# A minibinder for the aromatic and acidic face of a bacterial toxin

A phenylalanine projects from a helix of this bacterial toxin, flanked by acidic side chains. Facing it is a 94-residue minibinder. All structures and binding outcomes here come from computation, not measurement.

Target sequence: MSEFDWNDEKNLFLEKTRGIGFEDVVFHIHNGDVLDVIRHPDKDRYPNQNIIILNVEGYVYLVPYVKEKGTRFLKTIIPSRKATREYLA

Starting binder: MKEEMKKLQAKLFAIMESFLAEQAKKGSPTKADKLALRAMYQLFKAIKAYLEEGGSIEPIKEKLKALIKVFEENPEYVDEEALKELKAYYELLN

Folding the sequences together gives this model.
């Protein structure tokens, strides 16, 4: 099983402002709610980032991450109306 | 000390895998579920930092104490023998 990591201050910020943190991401990944994994489309700004396309109770979140020695470092959690329409419509 | 912390990390990883597998059967996580996972990840990261960078054992001791309290308050999250092992590691660090 691949392990995860994240910035603790970012996690608290996301939880406080959005009600969703990286623990939620881990739970939903293990619950089988990953719809897709893509390479970040902005290859100039984020050449080594991938994005988990995650279904969280009927709404899609984008979870950019980098992989380092078997660890997936989660960068942020982005709600996506476009991805919700594309993956769950 | 490093050898013992490697063993603790492996035990913790097994606990975390079992915990997540059980939670996958239950749908959306509760607040208690999320706080338990946070406590496990905080300890896991403290051990990893110690093994990779060295330094004080004190962050491991603090995070292990916090995790034991979470499991004592939520005994369904971990089997009794695994909790006994965690407590034995805490004794070792004192």
């Amino acid at each position: 099983m691949s392990e995860f990591d994240w910035n603790d201050e970012k996690n608290l910020f996301l939880e406080k402002t959005r009600g969703i943190g990286f623990e939620d991401v881990v739970f939903h990944i293990h619950n089988g709610d990953v719809l897709d994994v893509i390479r970040h489309p902005d290859k100039d700004r984020y050449p080594n980032q991938n994005i988990i396309i995650l279904n969280v109770e009927g709404y899609v979140y984008l979870v950019p991450y980098v992989k380092e020695k078997g660890t997936r470092f989660l960068k942020t959690i982005i709600p996506s109306r476009k991805a919700t329409r594309e993956y769950l419509a | 000390m490093k050898e013992e912390m490697k063993k603790l990390q492996a035990k913790l990883f097994a606990i975390m895998e079992s915990f997540l597998a059980e939670q996958a059967k239950k749908g959306s996580p509760t607040k208690a579920d999320k706080l338990a996972l946070r406590a496990m990840y905080q300890l896991f990261k403290a051990i990893k930092a110690y093994l990779e960078e060295g330094g004080s054992i004190e962050p491991i001791k603090e995070k292990l104490k916090a995790l034991i309290k979470v499991f004592e308050e939520n005994p369904e999250y971990v089997d009794e023998e695994a909790l006994k092992e965690l407590k034995a590691y805490y004794e070792l660090l004192n």

The binder's first two helices and their connecting loop lie against the target. Every swap is in the binder, and each variant is built on, and compared with, the best design so far.

## The charged face and the connecting loop

Q: Phe13 packs on target Met1, Glu17 grazes Met1 and His30, and Arg38 forms salt bridges with Glu15 and Glu23. What does p.Phe13Tyr + p.Glu17Ile + p.Arg38Asp do?

A: It ranks far worse, with no reliable pose. Aspartate facing the target's glutamates probably turns attraction into repulsion, though the swaps cannot be separated.

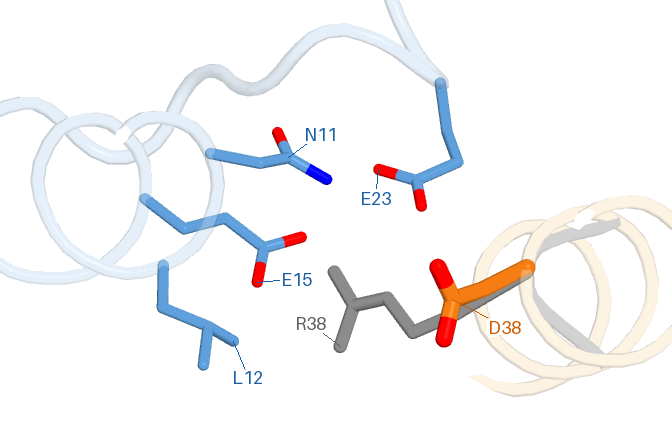
p.Arg38Asp overlaid on the earlier pose near target Glu15 and Glu23, with the old side chain gray, the new orange and target residues blue. Here and below, any dashes link polar atoms that lie close in one sampled model; the text follows the consensus of the predictions, so the two can differ.

Q: Lys34 pairs with target Asp24 and packs on Glu23 and Phe27, while Tyr41 rests on Phe4 and Trp6. How does p.Lys34His + p.Tyr41Leu fare?

A: The modelled interface deteriorates sharply, leaving the binder's placement uncertain. Histidine is short and mostly neutral, and leucine lacks a ring, so both charge pairing and aromatic packing may suffer.

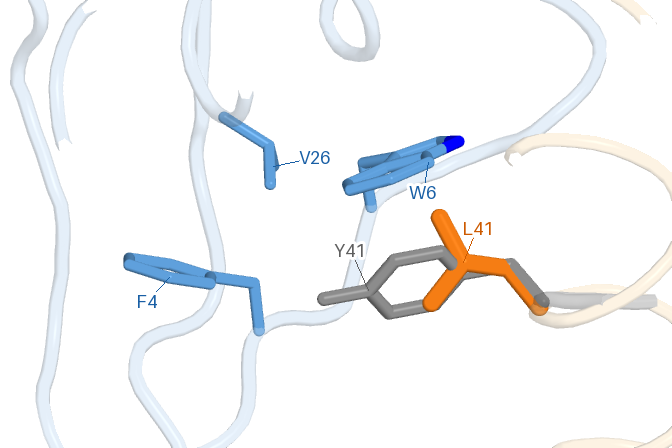
p.Tyr41Leu on the earlier pose, beside target Phe4 and Trp6.

Q: Ser28 hydrogen-bonds to target Glu57, Asp33 touches Phe27, Phe44 touches Glu3, and Glu52 has no steady partner. What follows from p.Ser28Lys + p.Asp33Ile + p.Phe44Met + p.Glu52Met?

A: This variant ranks better and is carried forward. Lys28 packs on target Glu57 and Ile33 on Phe27, while neither methionine makes lasting contact. Binder Ala24 gains target Phe27, His30 and Asn31, as binder Phe19, Leu20 and Gln23 leave Phe27. Replacing a carboxylate with hydrocarbon beside that ring plausibly helps, although no swap is isolated.

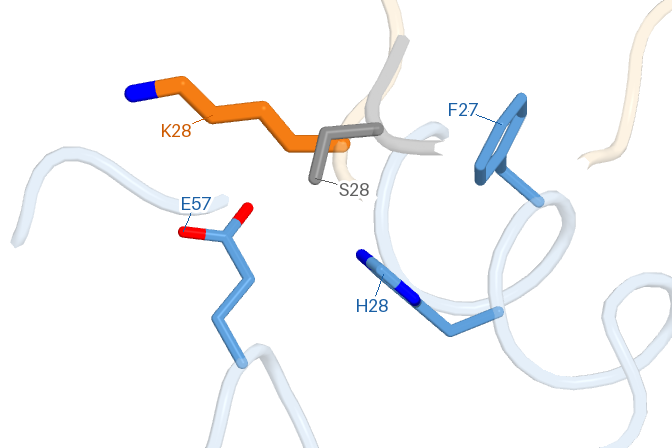
p.Ser28Lys with target Phe27, His28 and Glu57.

Q: Lys28 touches target Glu57, Lys34 pairs with Asp24, Arg38 with Glu15 and Glu23, and Lys45 with Asp5 and Asp8. What about p.Lys28Asp + p.Lys34Gln + p.Arg38Asp + p.Lys45Asn?

A: These swaps are predicted to destabilize the complex greatly, and no dependable pose emerges. Each removes a positive charge facing an acid, so lost charge complementarity is the likely cause.

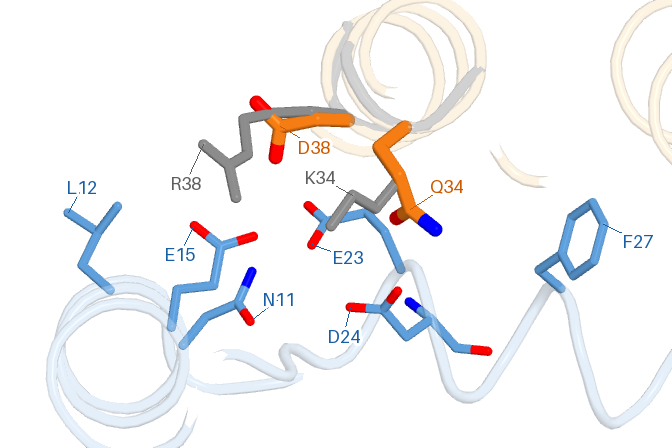
p.Arg38Asp and p.Lys34Gln on the earlier pose, near target Glu15, Glu23 and Asp24.

## The first helix and the periphery

Q: Phe13 lies on target Met1, and Leu20 on Val26 and His30. How does p.Phe13Tyr + p.Leu20Arg compare?

A: It ranks much worse and cannot be placed confidently. Arginine may fit poorly where leucine covered the target's valine, but the tyrosine could also contribute.

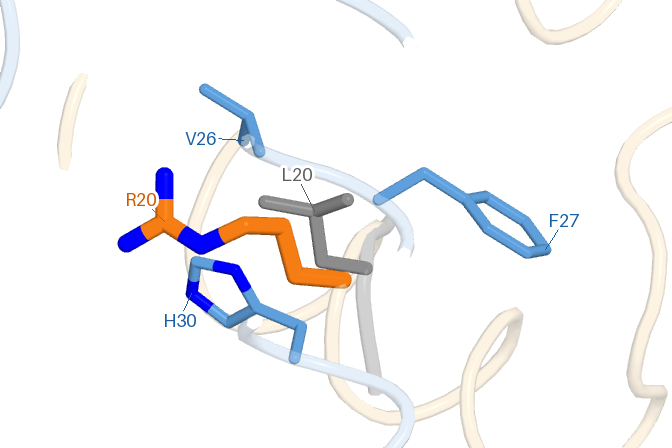
p.Leu20Arg on the earlier pose, facing target Val26, Phe27 and His30.

Q: Met16 has no steady partner, Lys28 touches target Glu57, Gln42 hydrogen-bonds to Asp8, and Lys48 brushes Thr71. What comes of p.Met16Gln + p.Lys28Glu + p.Gln42Leu + p.Lys48Arg?

A: The modelled interface deteriorates badly, with no trustworthy pose. Glutamate might repel target Glu57, and leucine's side chain cannot hydrogen-bond to Asp8.

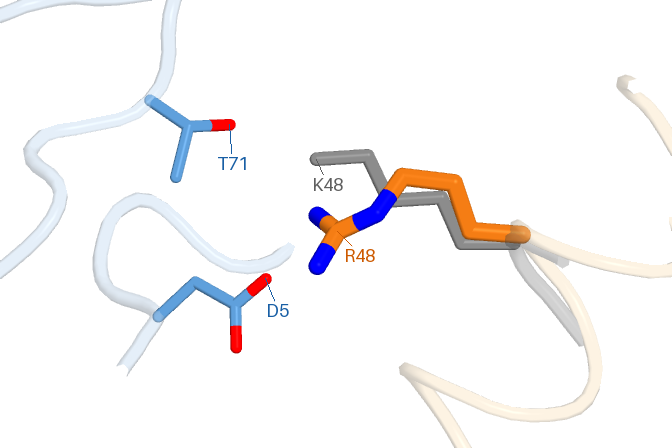
p.Lys48Arg on the earlier pose, near target Asp5 and Thr71.

Q: Phe13 contacts target Met1, Ala24 nestles against Phe27, His30 and Asn31, and Gln42 bonds to Asp8. Where does p.Phe13Lys + p.Ala24Ser + p.Gln42Lys rank?

A: It ranks far worse. Ser24 keeps alanine's partners, but Lys13 hardly reaches target Met1 and Lys42 holds no steady contact. The lost hydrogen bond may matter: an opposite charge nearby does not guarantee a salt bridge.

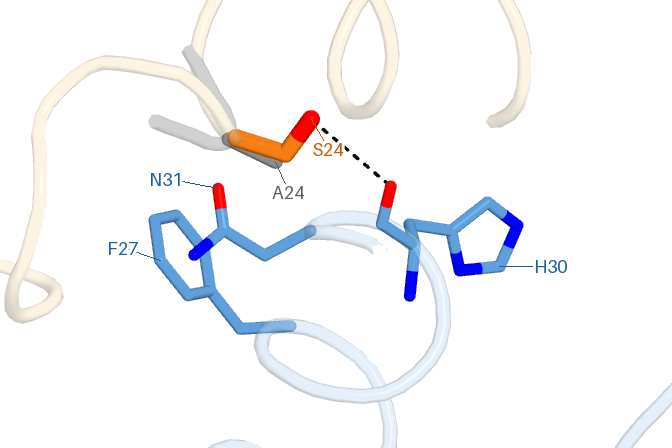
p.Ala24Ser against target Phe27, His30 and Asn31.

Q: Gly55 and Val78 sit in binder loops without steady target contact. What is the effect of p.Gly55Ala + p.Val78Ala?

A: The ranking is essentially unchanged, and the swaps are not kept. Neither alanine engages the target, which probably explains the indifference.

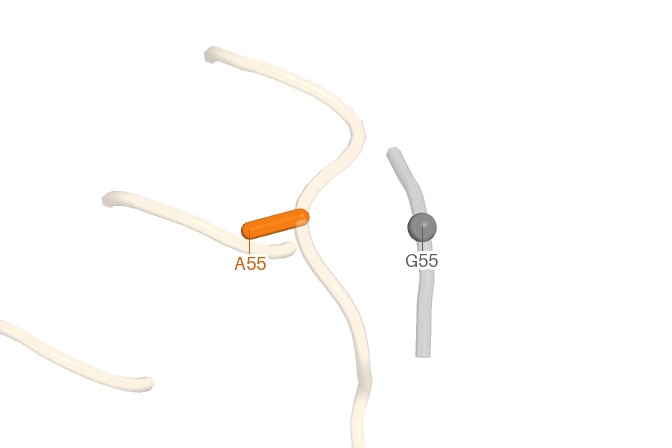
p.Gly55Ala, with no target residue close enough to draw.

Q: Glu17, Glu53 and Ala82 also lack steady target partners. What happens with p.Glu17Lys + p.Glu53Lys + p.Ala82Ser?

A: The variant ranks about the same and is set aside. The new residues make no lasting contact, and binder Tyr41 loses target Phe4. Positive charge seems to offer little when it has no partner.

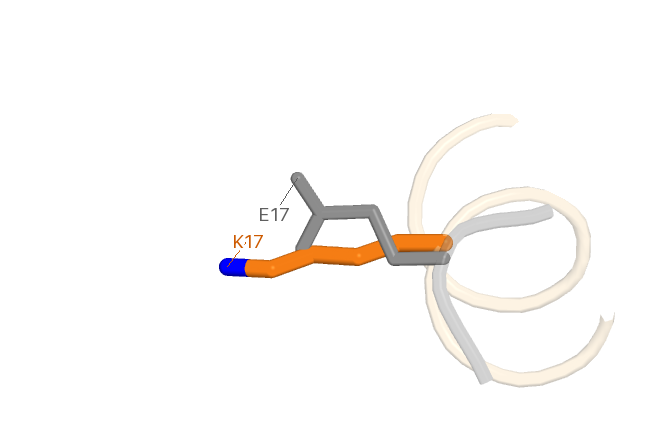
p.Glu17Lys, with no target residue within drawing range.

Q: Phe13 packs on target Met1, whereas Ala49 and Gly55 make no steady contact. How does p.Phe13Pro + p.Ala49Gly + p.Gly55Ala turn out?

A: The modelled interface improves, making this the best design so far. None of the new residues holds the target, though binder Lys45 adds packing on Asp8. The contacts do not explain the gain, especially as proline and glycine usually weaken helices. Packing on target Met1 appears dispensable.

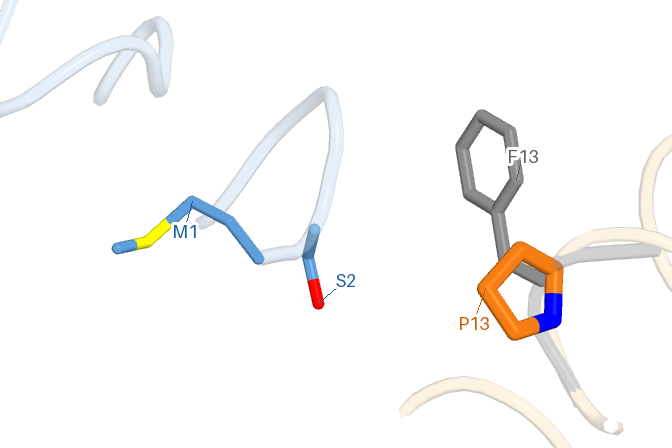
p.Phe13Pro near target Met1 and Ser2.

## Along the second helix

Q: Lys26 grazes target Asn31, Lys34 pairs with Asp24, Tyr41 covers Phe4, Trp6 and Val26, and Gln42 bonds to Asp8. What does p.Lys26Arg + p.Lys34Glu + p.Tyr41Asn + p.Gln42Arg bring?

A: A large destabilization of the complex is predicted, with no reliable pose. Likely contributors are an acid facing target Asp24 and a small polar residue over the aromatic patch.

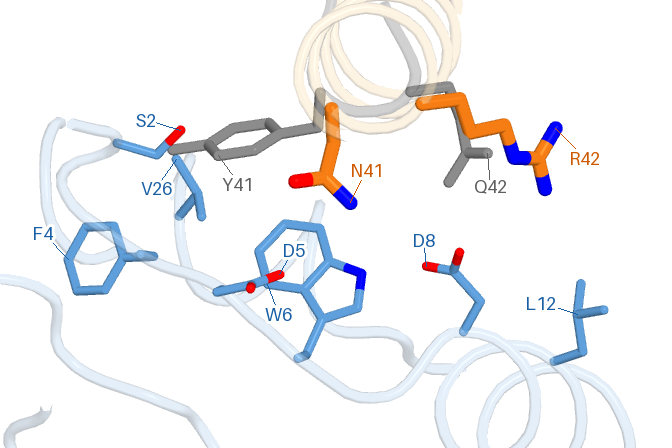
p.Tyr41Asn and p.Gln42Arg on the earlier pose, by target Phe4, Trp6 and Asp8.

Q: Leu20 touches target Val26 and His30, Ala24 meets Phe27, His30 and Asn31, Gly27 skims that region, and Leu37 packs on Glu23. What of p.Leu20Thr + p.Ala24His + p.Gly27Tyr + p.Leu37Lys?

A: It ranks far worse, and its position is unresolved. Rings may crowd the spaces that alanine and glycine occupied, while threonine and lysine weaken nonpolar packing.

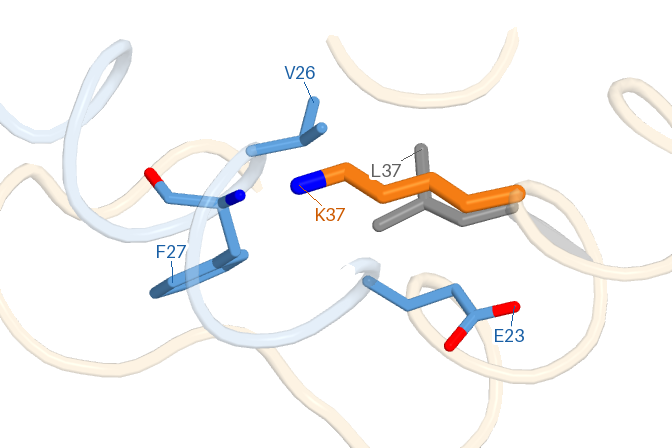
p.Leu37Lys on the earlier pose, beside target Glu23, Val26 and Phe27.

Q: Tyr41 sits on target Phe4, Trp6 and Val26, and Gln42 bonds to Asp8. How does the complex respond to p.Tyr41Phe + p.Gln42Arg?

A: The modelled interface deteriorates markedly. Phe41 retains the ring's partners, but Arg42 finds none, and binder Ala24 loses target Phe27, His30 and Asn31. Suspicion again falls on losing the glutamine, though the missing tyrosine hydroxyl could matter too.

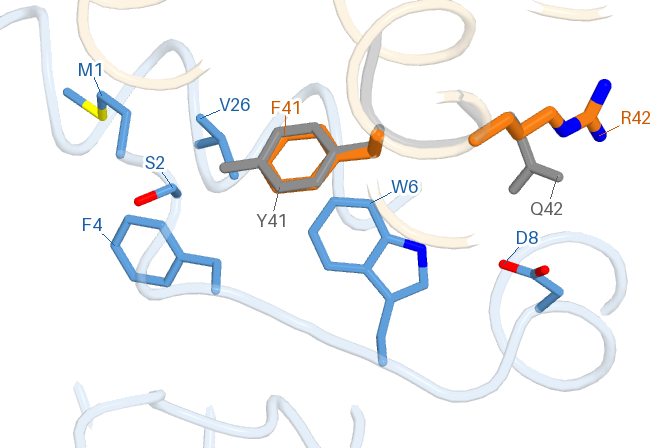
p.Tyr41Phe and p.Gln42Arg with target Phe4, Trp6, Asp8 and Val26.

Q: Lys34 pairs with target Asp24, Leu37 touches Glu23, Tyr41 covers the aromatic patch, and Lys45 engages Asp5, Asp8 and the Trp6 backbone. What results from p.Lys34Arg + p.Leu37Gln + p.Tyr41Trp + p.Lys45Arg?

A: The ranking is much worse, and no convincing pose is found. Charge and aromaticity are preserved, so extra bulk or the polar glutamine may be responsible.

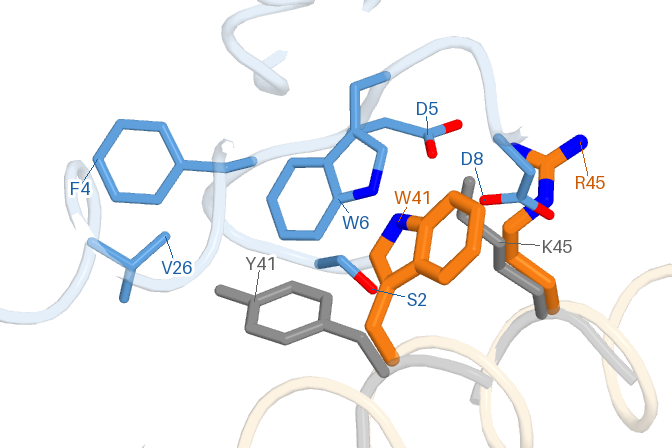
p.Tyr41Trp and p.Lys45Arg on the earlier pose, near target Phe4, Asp5, Trp6 and Asp8.

Q: Leu37 packs on target Glu23, and Ala82 has no steady partner. What does p.Leu37Ile + p.Ala82Ser change?

A: It is predicted to stabilize the complex and becomes the best design so far. Ile37 reaches target Val26 and Phe27 as well as Glu23, perhaps because its earlier branch fits this surface more closely. Ser82 makes no steady contact and appeared in a neutral variant, so isoleucine is the likelier source.

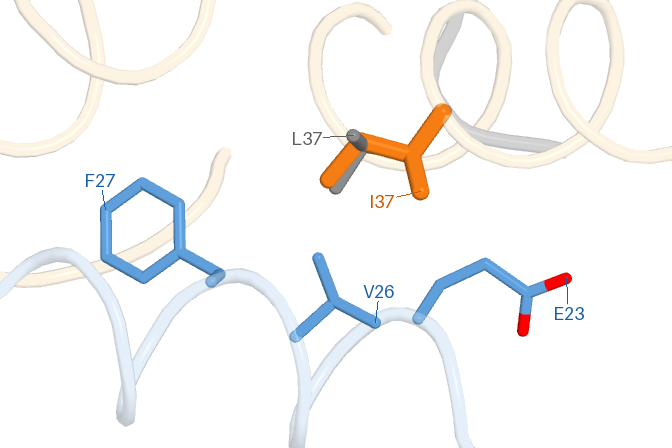
p.Leu37Ile against target Glu23, Val26 and Phe27.

## The Phe27 and Trp6 patches

Q: Gly27 skims target Phe27, His28 and Asn31, Lys28 touches Glu57, Tyr41 covers Phe4, Trp6 and Val26, and Lys45 pairs with Asp5 and Asp8. How does p.Gly27Lys + p.Lys28Ile + p.Tyr41Lys + p.Lys45Met do?

A: It ranks far worse. Lys27 and Ile28 keep similar contacts. Lys41 takes over the salt bridges but leaves target Phe4 and Val26, while Met45 merely packs on Asp5. Binder Leu20 loses Val26, Ala24 loses His30, and Gln42 loses Asp8. Relocating the charge apparently cannot replace the original arrangement.

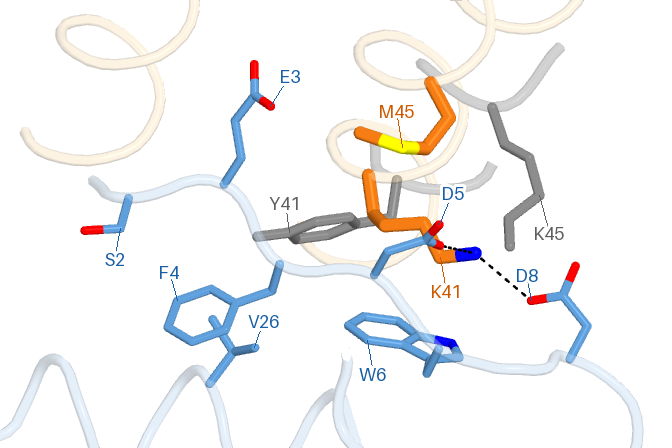
p.Tyr41Lys and p.Lys45Met near target Phe4, Asp5, Trp6 and Asp8.

Q: Gln23 brushes target Phe27, and Pro29 packs on it. What is predicted for p.Gln23His + p.Pro29Arg?

A: The modelled interface deteriorates. His23 stays marginal, while Arg29 packs on target Phe27, pairs with Asp24 and Glu57, and hydrogen-bonds to His28. Binder Lys34 gains a bridge to Glu15, and Lys28 leaves Glu57. These richer contacts do not explain the decline; proline may have been holding the loop in shape.

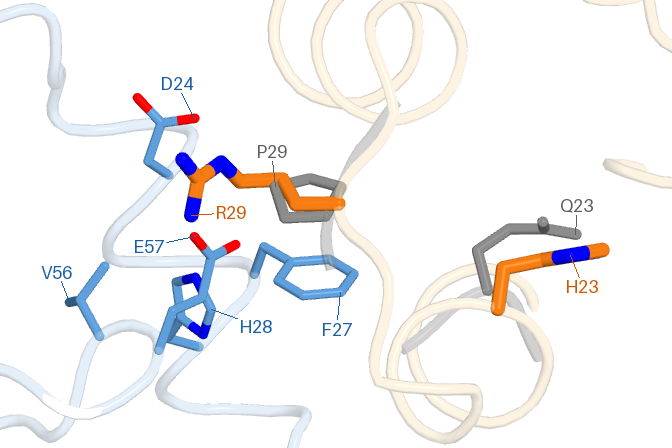
p.Pro29Arg and p.Gln23His around target Asp24, Phe27, His28 and Glu57.

Q: Arg38 bridges target Glu15 and Glu23, and Tyr41 lies on Phe4, Trp6 and Val26. What follows p.Arg38Lys + p.Tyr41Met?

A: The pair is predicted to destabilize the complex strongly. Lys38 preserves the bridges, but Met41 misses target Val26, and binder Gln42 loses its bond to Asp8. A flexible chain may fill this patch less well than a ring, though lysine is not cleared.

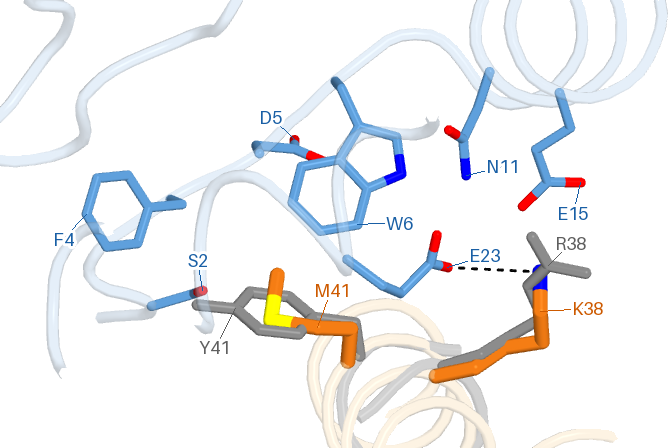
p.Tyr41Met and p.Arg38Lys with target Phe4, Trp6, Glu15 and Glu23.

Q: Leu20 contacts target Val26 and His30, Ala24 meets Phe27, His30 and Asn31, and Lys28 touches Glu57. How does p.Leu20Arg + p.Ala24Leu + p.Lys28Tyr compare?

A: This variant ranks far worse. Arg20 keeps only target His30, Leu24 only Phe27, and Tyr28 stays on Glu57. Larger side chains may hold the first helix away from the target.

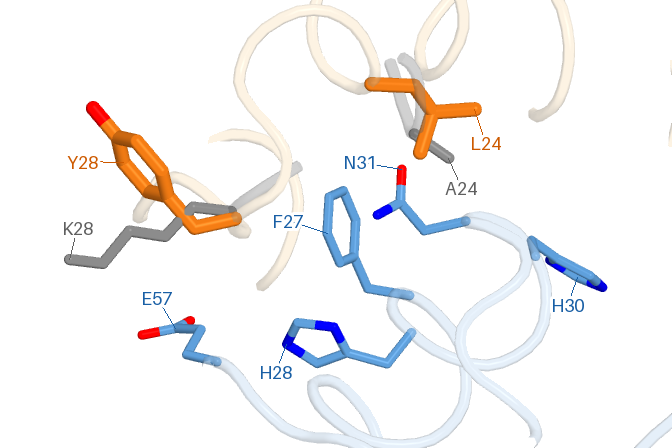
p.Ala24Leu and p.Lys28Tyr near target Phe27, His30, Asn31 and Glu57.

## What the target wants

The overall best design carries p.Phe13Pro + p.Ser28Lys + p.Asp33Ile + p.Leu37Ile + p.Phe44Met + p.Ala49Gly + p.Glu52Met + p.Gly55Ala + p.Ala82Ser. It ranks far better than the start, with a confidently predicted interface.

Final binder: MKEEMKKLQAKLPAIMESFLAEQAKKGKPTKAIKLAIRAMYQLMKAIKGYLMEGASIEPIKEKLKALIKVFEENPEYVDEESLKELKAYYELLN

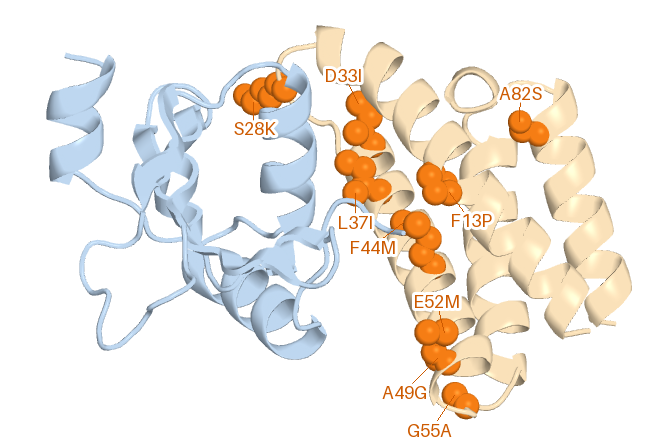
The final complex, with the target pale blue, the binder pale orange and changed side chains as orange spheres.

The predictions favor compact nonpolar packing around target Val26 and Phe27, supplied by binder Leu20, a small Ala24, Pro29, Ile33 and Ile37. They favor tyrosine at binder position 41, over target Phe4, Trp6 and Val26. The target's acids are best met by placed partners: Lys34 for Asp24, Arg38 for Glu15 and Glu23, Lys45 for Asp5 and Asp8, Lys28 beside Glu57, and a neutral Gln42 hydrogen-bonding to Asp8.

They disfavor acids at binder positions 28, 34 and 38, bulk at 24, polar replacements at 20 and 37, and the substitutions tried at 41 and 42. Because swaps always came in groups, these preferences remain inferences, and extra contacts alone do not ensure a better ranking.